Client: The target is an RCK C-terminal domain-containing protein from Nostocales: MALGLTSVKITLNSCHCGMVLTTLQLPEKCLVMGIVRDNLLILASAEPIIWYGDYVLAIALSQALVPALKVALNKKHPIHYSHKECFIKNLTIRQ

The starting antibody Fv, numbered sequentially along each chain, is: VH: QVQLVQSGAEVKKPGASVKVSCKASGYTSFFDATHWVRQAPGQGLEWMGYIITGVGLTKYHQNFKDRVTMTRDTSISTAYMELSRLRSDDTAVYYCARPDVESQNLSVMAYWGQGTTVTVSS VL: DIVMSQSPSSLSASVGDRVTITCKSSQSLLYSYNGKNGLAWYQQKPGKSPKLLIYWASTRQSGVPDRFSGSGSGTDFTLTISSLQPEDFATYYCQQAYSESTFGQGTKLEIK

Co-folded model of the target and the binder:
Amino acid sequence: MALGLTSVKITLNSCHCGMVLTTLQLPEKCLVMGIVRDNLLILASAEPIIWYGDYVLAIALSQALVPALKVALNKKHPIHYSHKECFIKNLTIRQ
Amino acid sequence: QVQLVQSGAEVKKPGASVKVSCKASGYTSFFDATHWVRQAPGQGLEWMGYIITGVGLTKYHQNFKDRVTMTRDTSISTAYMELSRLRSDDTAVYYCARPDVESQNLSVMAYWGQGTTVTVSS
Amino acid sequence: DIVMSQSPSSLSASVGDRVTITCKSSQSLLYSYNGKNGLAWYQQKPGKSPKLLIYWASTRQSGVPDRFSGSGSGTDFTLTISSLQPEDFATYYCQQAYSESTFGQGTKLEIK
Repeated sequence: MALGLTSVKITLNSCHCGMVLTTLQLPEKCLVMGIVRDNLLILASAEPIIWYGDYVLAIALSQALVPALKVALNKKHPIHYSHKECFIKNLTIRQ
Repeated sequence: QVQLVQSGAEVKKPGASVKVSCKASGYTSFFDATHWVRQAPGQGLEWMGYIITGVGLTKYHQNFKDRVTMTRDTSISTAYMELSRLRSDDTAVYYCARPDVESQNLSVMAYWGQGTTVTVSS
Repeated sequence: DIVMSQSPSSLSASVGDRVTITCKSSQSLLYSYNGKNGLAWYQQKPGKSPKLLIYWASTRQSGVPDRFSGSGSGTDFTLTISSLQPEDFATYYCQQAYSESTFGQGTKLEIK
């Protein structure tokens, strides 16, 4: 009954910055719903590209999965990557 | 169409807390934001913050961040705003408001509650 | 905070007049994502809740008479009432809906 609804703020060193939301590798029985960017609500069906400062909205099929979901969404680069590296990766994907 | 019905008027003393409820009827979504906006007598509108009811994500205006708590109970389609350590200048009408999801802007307040008058006096 | 400045603070006009209210933001409200401005206009009558008139600077909310129109981009925005009616007596607020929210101080419209 209790789905695990959660959100994670994307930081500059996030491994997900520059990726298309629907391509994220999540634990089984977890999925993304959309992002909140400033006042914009952008649903996953629009396939947005993740940007620093976004809140990723996600759901786990049970509360027990929420910690693993949050870990996956909070995955950070082991080296401090700059904002520009997210843009370069994003531009390459779009090409 | 969405209707927002708020709890009744409150009279409080300085230092107390007040909790205002806002029950939504009609279409609702996990991504609906509920905003709280207040209006002191003879004054303009002052945004306090919002909560995205499905996920519980909150954003508070800096002026209220240390005194306001916004929560929800999704089982009864109700959002709550609690303001603590009340002062006389917190006397105002408190509104809840929600965007139309179709606008795709969380802060465009298409639907408004009737307002809840909170009076803080010694 | 994004500061929103409205002018005039109050205005008197006759039925049938064209009325213009302006709103200026301290920074651009233009979203690069969709090319739209996060700017809305509200009407509030005494003792009543605010009512949304215009969003995305120029999009009229459903049920709002077509005499209400919005224009502008970036930092400068205008609400126009093309032919003032007796029921338009109210206070009007602009709102930035770009980053969280901020309201202008309001414009009180009185009908002569």

Consultant: Every structure and every effect on binding here comes from computation rather than experiment.

Client: Does the first replacement, heavy S107A, make this a weaker binder?

Consultant: Not weaker; it is predicted to be stronger, and it becomes the baseline. In CDR-H3, the serine hydrogen-bonds to target loop residue N39. Alanine gives up that bond but still rests against N39, while heavy K59 gains a hydrogen bond to the backbone of target D38. A small side chain seems sufficient here, without the hydroxyl.

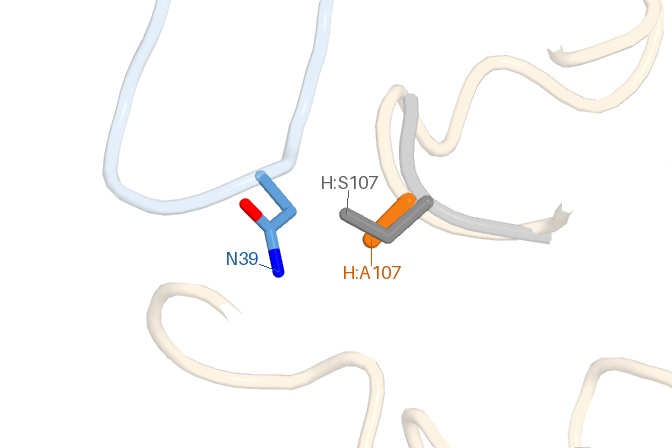
Heavy S107A is shown with the old side chain gray, the new one orange and target N39 blue. Dashes in these pictures mark polar contacts in a single prediction; the description keeps to bonds found in a majority of the models.

Client: Is light S32G harmful or helpful to the complex?

Consultant: Harmful, by prediction, so serine stays. This CDR-L1 residue only grazes target Q95, and glycine has no lasting contact. Elsewhere, heavy V55 loses target S7, and both heavy K59 and light Y31 lose target D38. Glycine's flexibility may unsettle the loop.

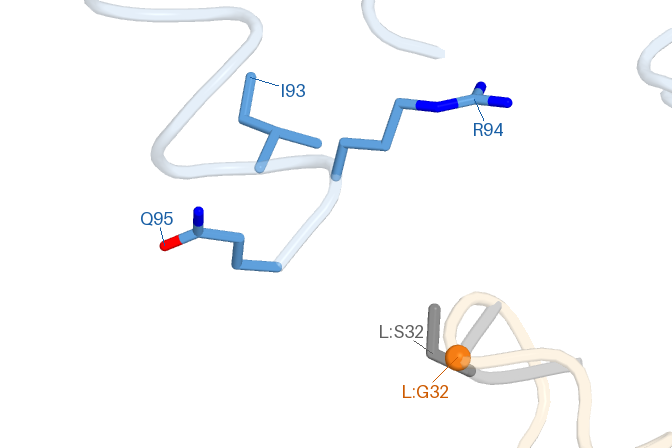
Light S32G is shown with target I93, R94 and Q95.

Client: Does light E100G give the target a stronger partner than the baseline?

Consultant: Yes, a stronger predicted partner, and it is carried forward. Either residue at this CDR-L3 position hydrogen-bonds to target N39 through its backbone, and the bond from heavy K59 to target D38 disappears. The contacts don't explain the gain, though removing a negative charge near the acidic D38 might help.

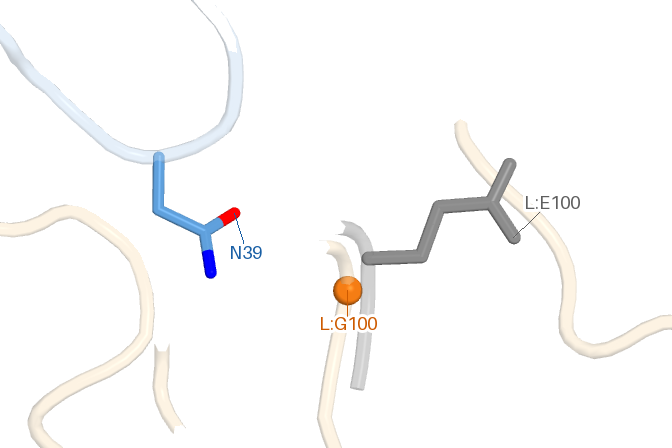
Light E100G is shown with target N39.

Client: I wonder whether heavy F30I weakens binding.

Consultant: Not weaker in the model, just equivalent, so the baseline stands. Both side chains lie against target L5 and M33 from CDR-H1, suggesting that this hydrophobic contact needs no aromatic ring.

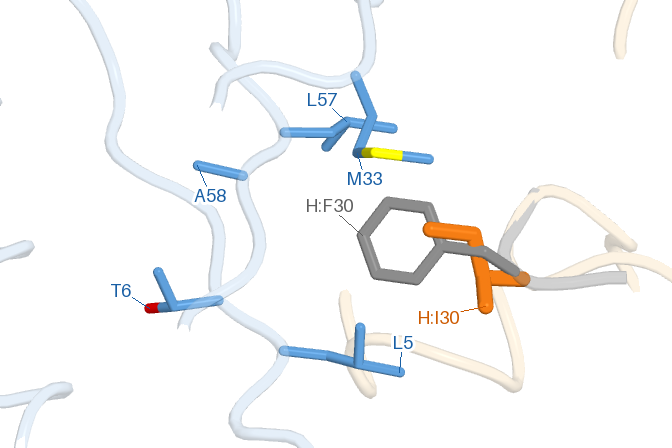
Heavy F30I is shown with target L5, M33 and L57.

Client: Does heavy N105K + light Y31L harm or help?

Consultant: It is predicted to do great harm, and is dropped. Heavy 105 in CDR-H3 only brushes target N39 either way. Light Y31 lies against target D38 and L40 and hydrogen-bonds to the N39 backbone, whereas leucine scarcely reaches L40. Light W56 also loses target L40, and heavy F30 loses target M33. New contacts from heavy Y50, I52 and L106, to target D38, V36 and L40 respectively, don't compensate. Losing the ring is a plausible cause, but this round doesn't separate the replacements.

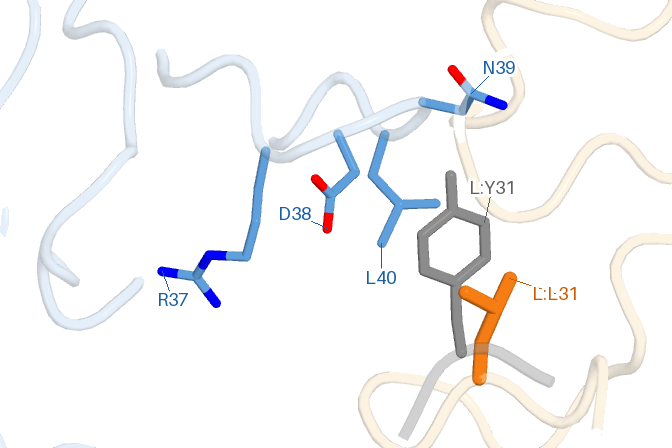
Light Y31L is shown with target D38, N39 and L40.

Client: Would heavy L57W make a stronger partner?

Consultant: No, a weaker one is expected, so leucine stays. In CDR-H2, tryptophan keeps leucine's contact with target Y55 and adds target S7. Heavy Y50 gains a hydrogen bond to target N39 and heavy I52 meets target V36, but light Y31 leaves target D38. The bulky ring may shift the overall fit, so added contacts need not mean improvement.

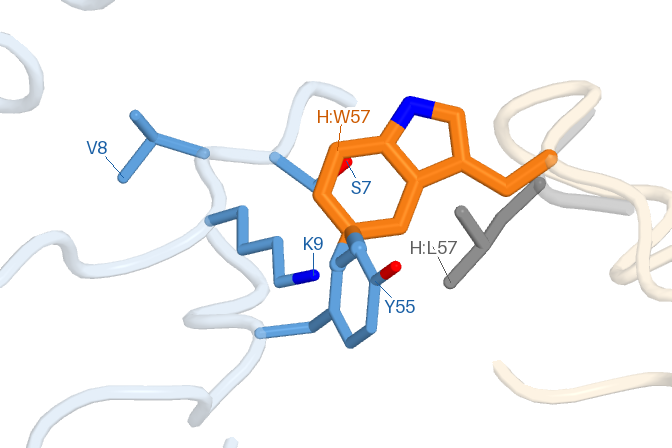
Heavy L57W is shown with target S7 and Y55.

Client: Can you tell me if heavy F31N makes a weaker binder?

Consultant: Yes, a weaker one as modelled, and it isn't kept. This CDR-H1 phenylalanine spans target M33, L41, L43 and L57, a hydrophobic patch on the strands. Asparagine retains only L41, and is probably too small and polar to cover that surface.

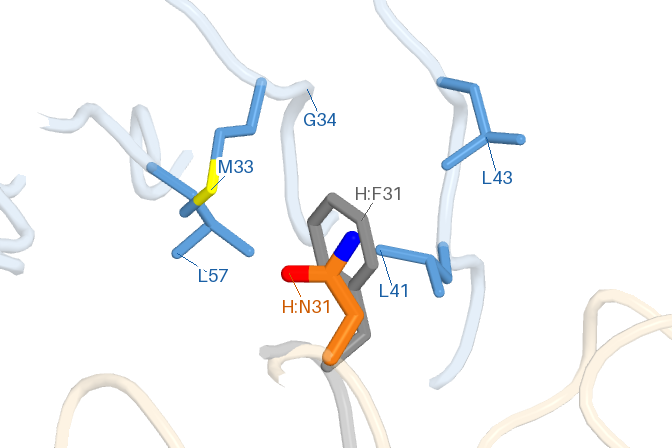
Heavy F31N is shown with target M33, L41, L43 and L57.

Client: Is heavy L106M + light Y31T harmful or helpful?

Consultant: Harmful in the prediction, so neither is kept. In CDR-H3, methionine preserves leucine's contacts with target V36, N39 and L41, including the backbone bond to N39. Threonine touches target L40 but lacks tyrosine's contact with D38 and bond to N39. Heavy F30 also loses target M33, and heavy F31 loses target L41 and L43. Either replacement could be responsible.

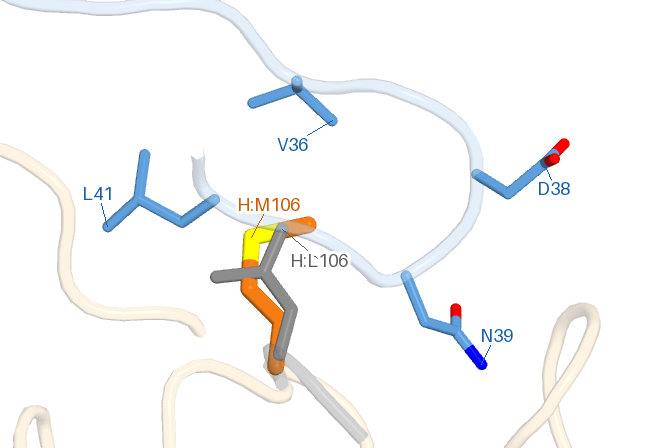
Heavy L106M is shown with target V36, N39 and L41.

Client: Does heavy F30M + heavy V55F give the target a stronger partner?

Consultant: Yes, computed binding is stronger, and both join the baseline. Methionine keeps target L5 and M33 and adds I59. In CDR-H2, phenylalanine keeps valine's contacts with target L5 and T6 and trades S7 for M33 and L57. Heavy L57 also gains target V36. Together they appear to cover the hydrophobic strand surface more fully.

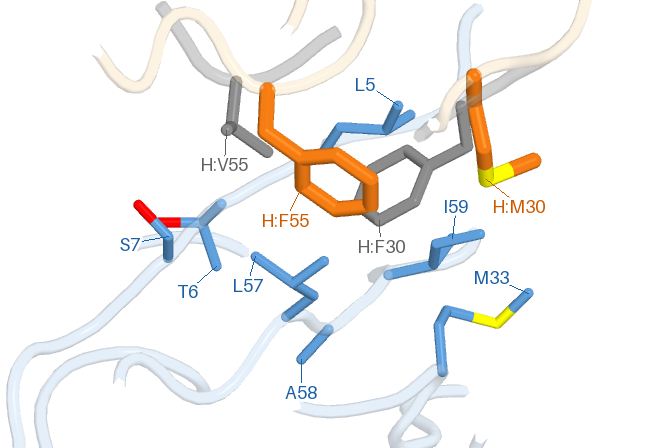
Heavy F30M + heavy V55F is shown with target L5, T6, M33, L57 and I59.

Client: Is the binder weaker with light Y31H?

Consultant: No, it is predicted to be equivalent, and tyrosine stays. Histidine holds on to target L40 without the D38 contact or the N39 hydrogen bond. A flat ring against L40 may be what matters most.

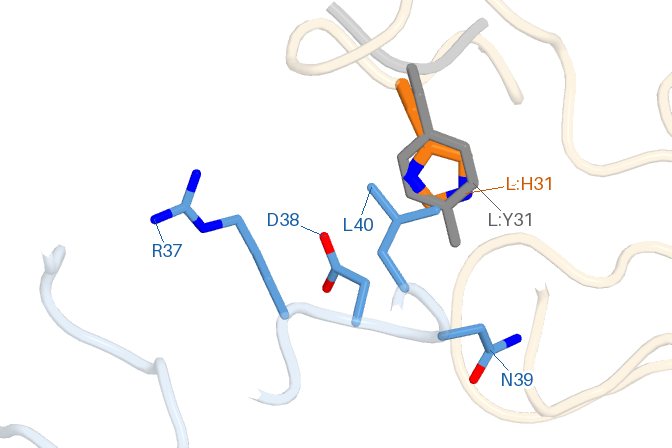
Light Y31H is shown with target D38, N39 and L40.

Client: Does light Y31F + light Y33F hurt or help the complex?

Consultant: Neither; it is modelled as roughly neutral and isn't adopted. Light F31 keeps target L40 but loses D38 and the N39 bond, while light F33 meets target L40 and I42 as tyrosine does. Both CDR-L1 hydroxyls look dispensable when the rings remain.

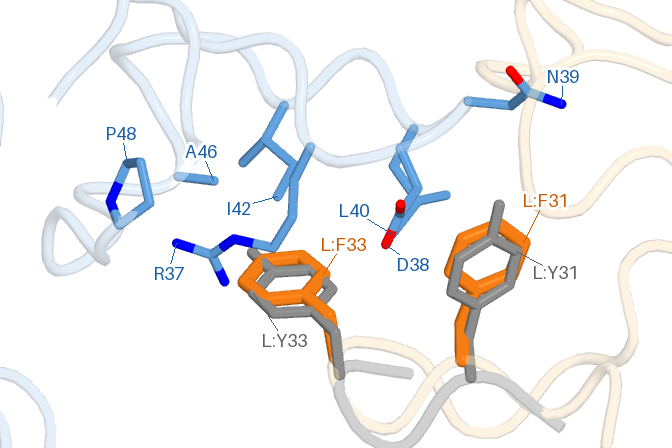
Light Y31F + light Y33F is shown with target D38, N39, L40 and I42.

Client: Would heavy F55V + light G100S bind more strongly than the baseline?

Consultant: No, more weakly by prediction, so the baseline holds. Valine gives up target M33 and L57 for S7, and heavy L57 loses target V36. Serine keeps glycine's backbone bond to target N39. The contacts point toward the missing ring, although serine could contribute.

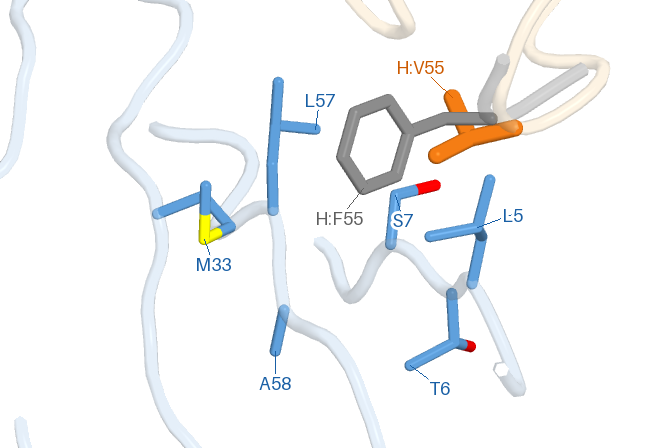
Heavy F55V is shown with target L5, S7, M33 and L57.

Client: I wonder if heavy V101E makes it a weaker binder.

Consultant: Not weaker, just equivalent in the model, and valine stays. From CDR-H3 it only skims target L41, and glutamate makes no stable contact, so there seems little to lose here.

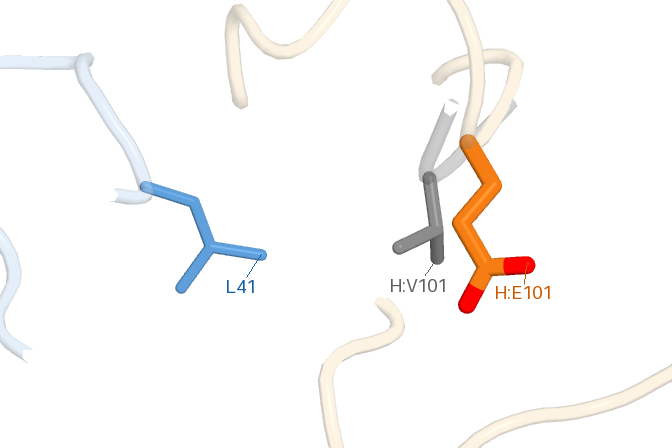
Heavy V101E is shown with target L41.

Client: Is heavy M30F harmful or helpful?

Consultant: Neither, by prediction, so methionine stays. Phenylalanine retains target L5 and M33 but not I59, and heavy L57 loses target V36. Since this reversal costs little with heavy F55 present, heavy V55F probably supplies most of the earlier pair's gain.

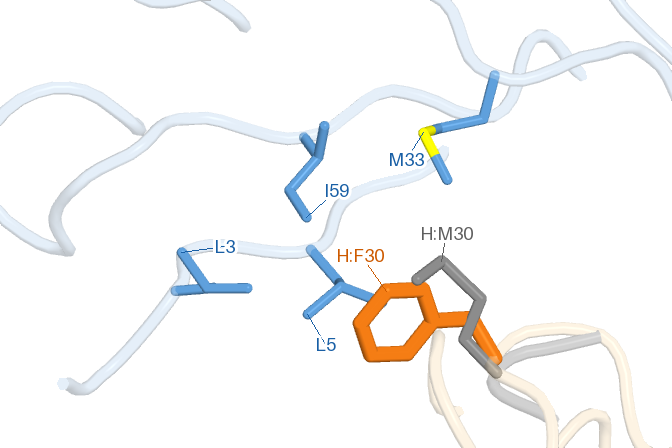
Heavy M30F is shown with target L5, M33 and I59.

Client: Does heavy M30I + heavy F55S offer the target a stronger partner?

Consultant: No, a far weaker one is predicted, and it is set aside. Isoleucine keeps target L5 and M33 but loses I59. Serine keeps only target T6, giving up L5, M33 and L57, and heavy L57 loses target V36. Given the earlier tolerance of isoleucine at heavy 30, the small polar serine is the likelier cause, though it isn't isolated.

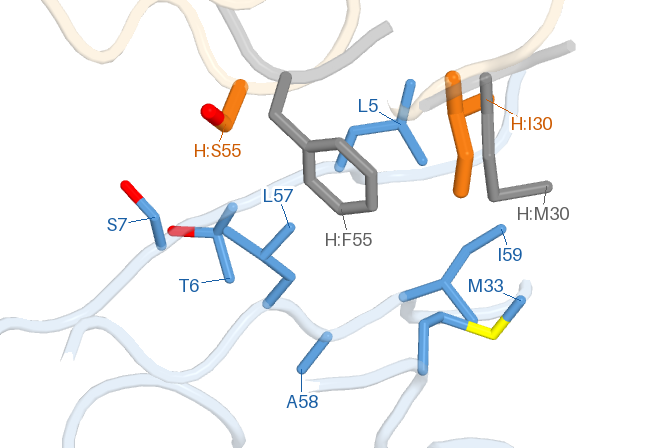
Heavy M30I + heavy F55S is shown with target L5, T6, M33, L57 and I59.

Client: Does heavy F55I weaken the binder?

Consultant: Yes, modelled binding is far weaker, so phenylalanine stays. Isoleucine makes only glancing contact with target L5, T6, S7 and L57 and misses M33, while heavy L57 again loses target V36. Hydrophobicity alone seems insufficient, and the ring's reach and flat shape probably matter.

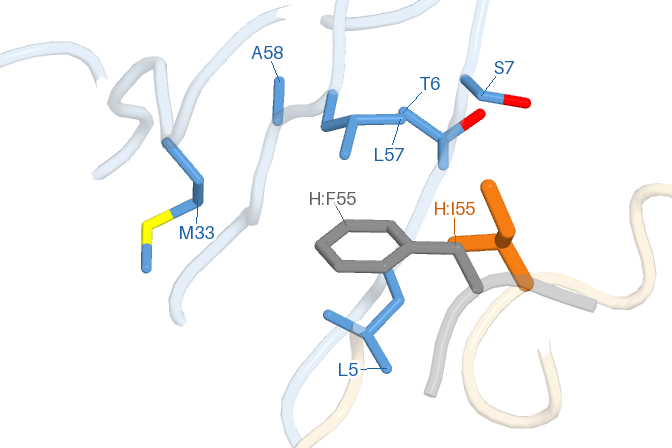
Heavy F55I is shown with target L5, T6, S7, M33 and L57.

Client: Would heavy Q104W harm or help?

Consultant: Neither; the prediction is roughly neutral, and glutamine stays. Both residues form a backbone-to-backbone hydrogen bond from CDR-H3 to target L41. Tryptophan also leans on target L41 and L43, and the contacts don't explain why that brings no benefit.

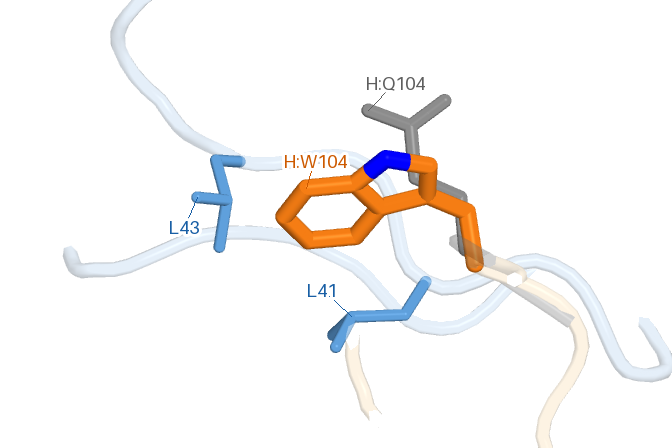
Heavy Q104W is shown with target L41 and L43.

Client: Does light S32Q make a stronger partner than the baseline?

Consultant: No, an equivalent one as computed, so serine stays. In this baseline it hydrogen-bonds to R94 in a target helix, while glutamine has no settled contact. That bond appears dispensable, which fits glycine's earlier cost arising from loop flexibility.

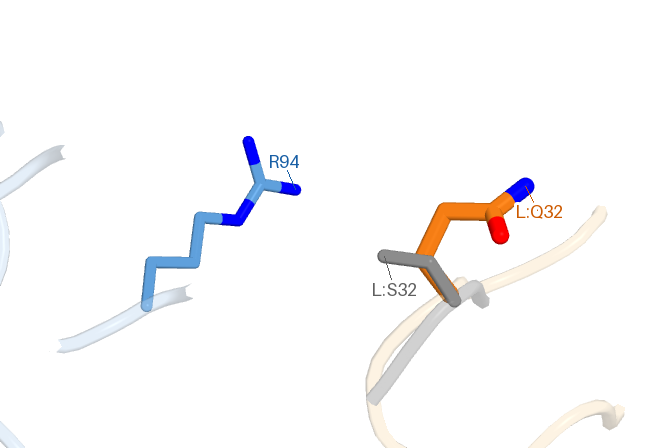
Light S32Q is shown with target R94.

Client: Which design ranks best overall?

Consultant: The one carrying heavy F30M + heavy V55F + heavy S107A + light E100G. It is predicted to bind far better than the start, with a confidently modelled interface: VH: QVQLVQSGAEVKKPGASVKVSCKASGYTSMFDATHWVRQAPGQGLEWMGYIITGFGLTKYHQNFKDRVTMTRDTSISTAYMELSRLRSDDTAVYYCARPDVESQNLAVMAYWGQGTTVTVSS VL: DIVMSQSPSSLSASVGDRVTITCKSSQSLLYSYNGKNGLAWYQQKPGKSPKLLIYWASTRQSGVPDRFSGSGSGTDFTLTISSLQPEDFATYYCQQAYSGSTFGQGTKLEIK

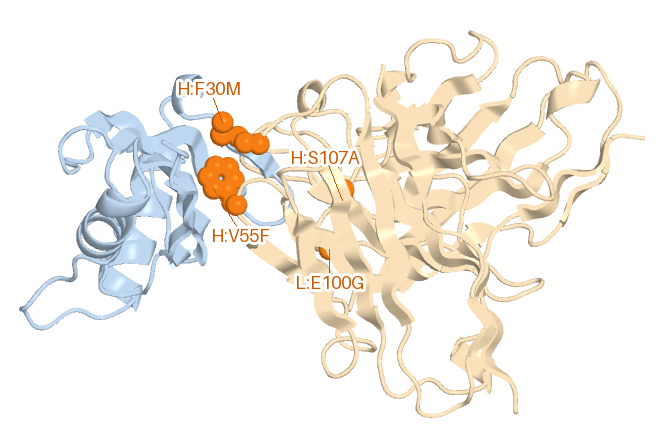
The whole complex is shown with the target pale blue, the binder pale orange and the side chains that differ from the start as orange spheres.

Client: What does this target want from a binder?

Consultant: The predictions favor covering two areas. The first is the hydrophobic strand surface around target L5, M33, L41, L43 and L57. It is best served by phenylalanines at heavy 31 and 55, supported by a hydrophobic residue at heavy 30, where methionine, phenylalanine and isoleucine can each serve. Nearby, leucine at heavy 57 suits target V36 and Y55.

The second is target N39 and its neighbors. N39 takes hydrogen bonds from the backbones of heavy L106 and light A97, Y98 and G100, and the predictions favor small residues beside it: alanine at heavy 107 and glycine at light 100. Target L40 meets rings at light 31, 33 and 56, and the first two appear not to need hydroxyls.

The predictions argue against asparagine at heavy 31, valine or isoleucine at heavy 55, tryptophan at heavy 57 and glycine at light 32. Serine at heavy 55 and non-aromatic residues at light 31 also look unfavorable, though that evidence comes only from paired replacements.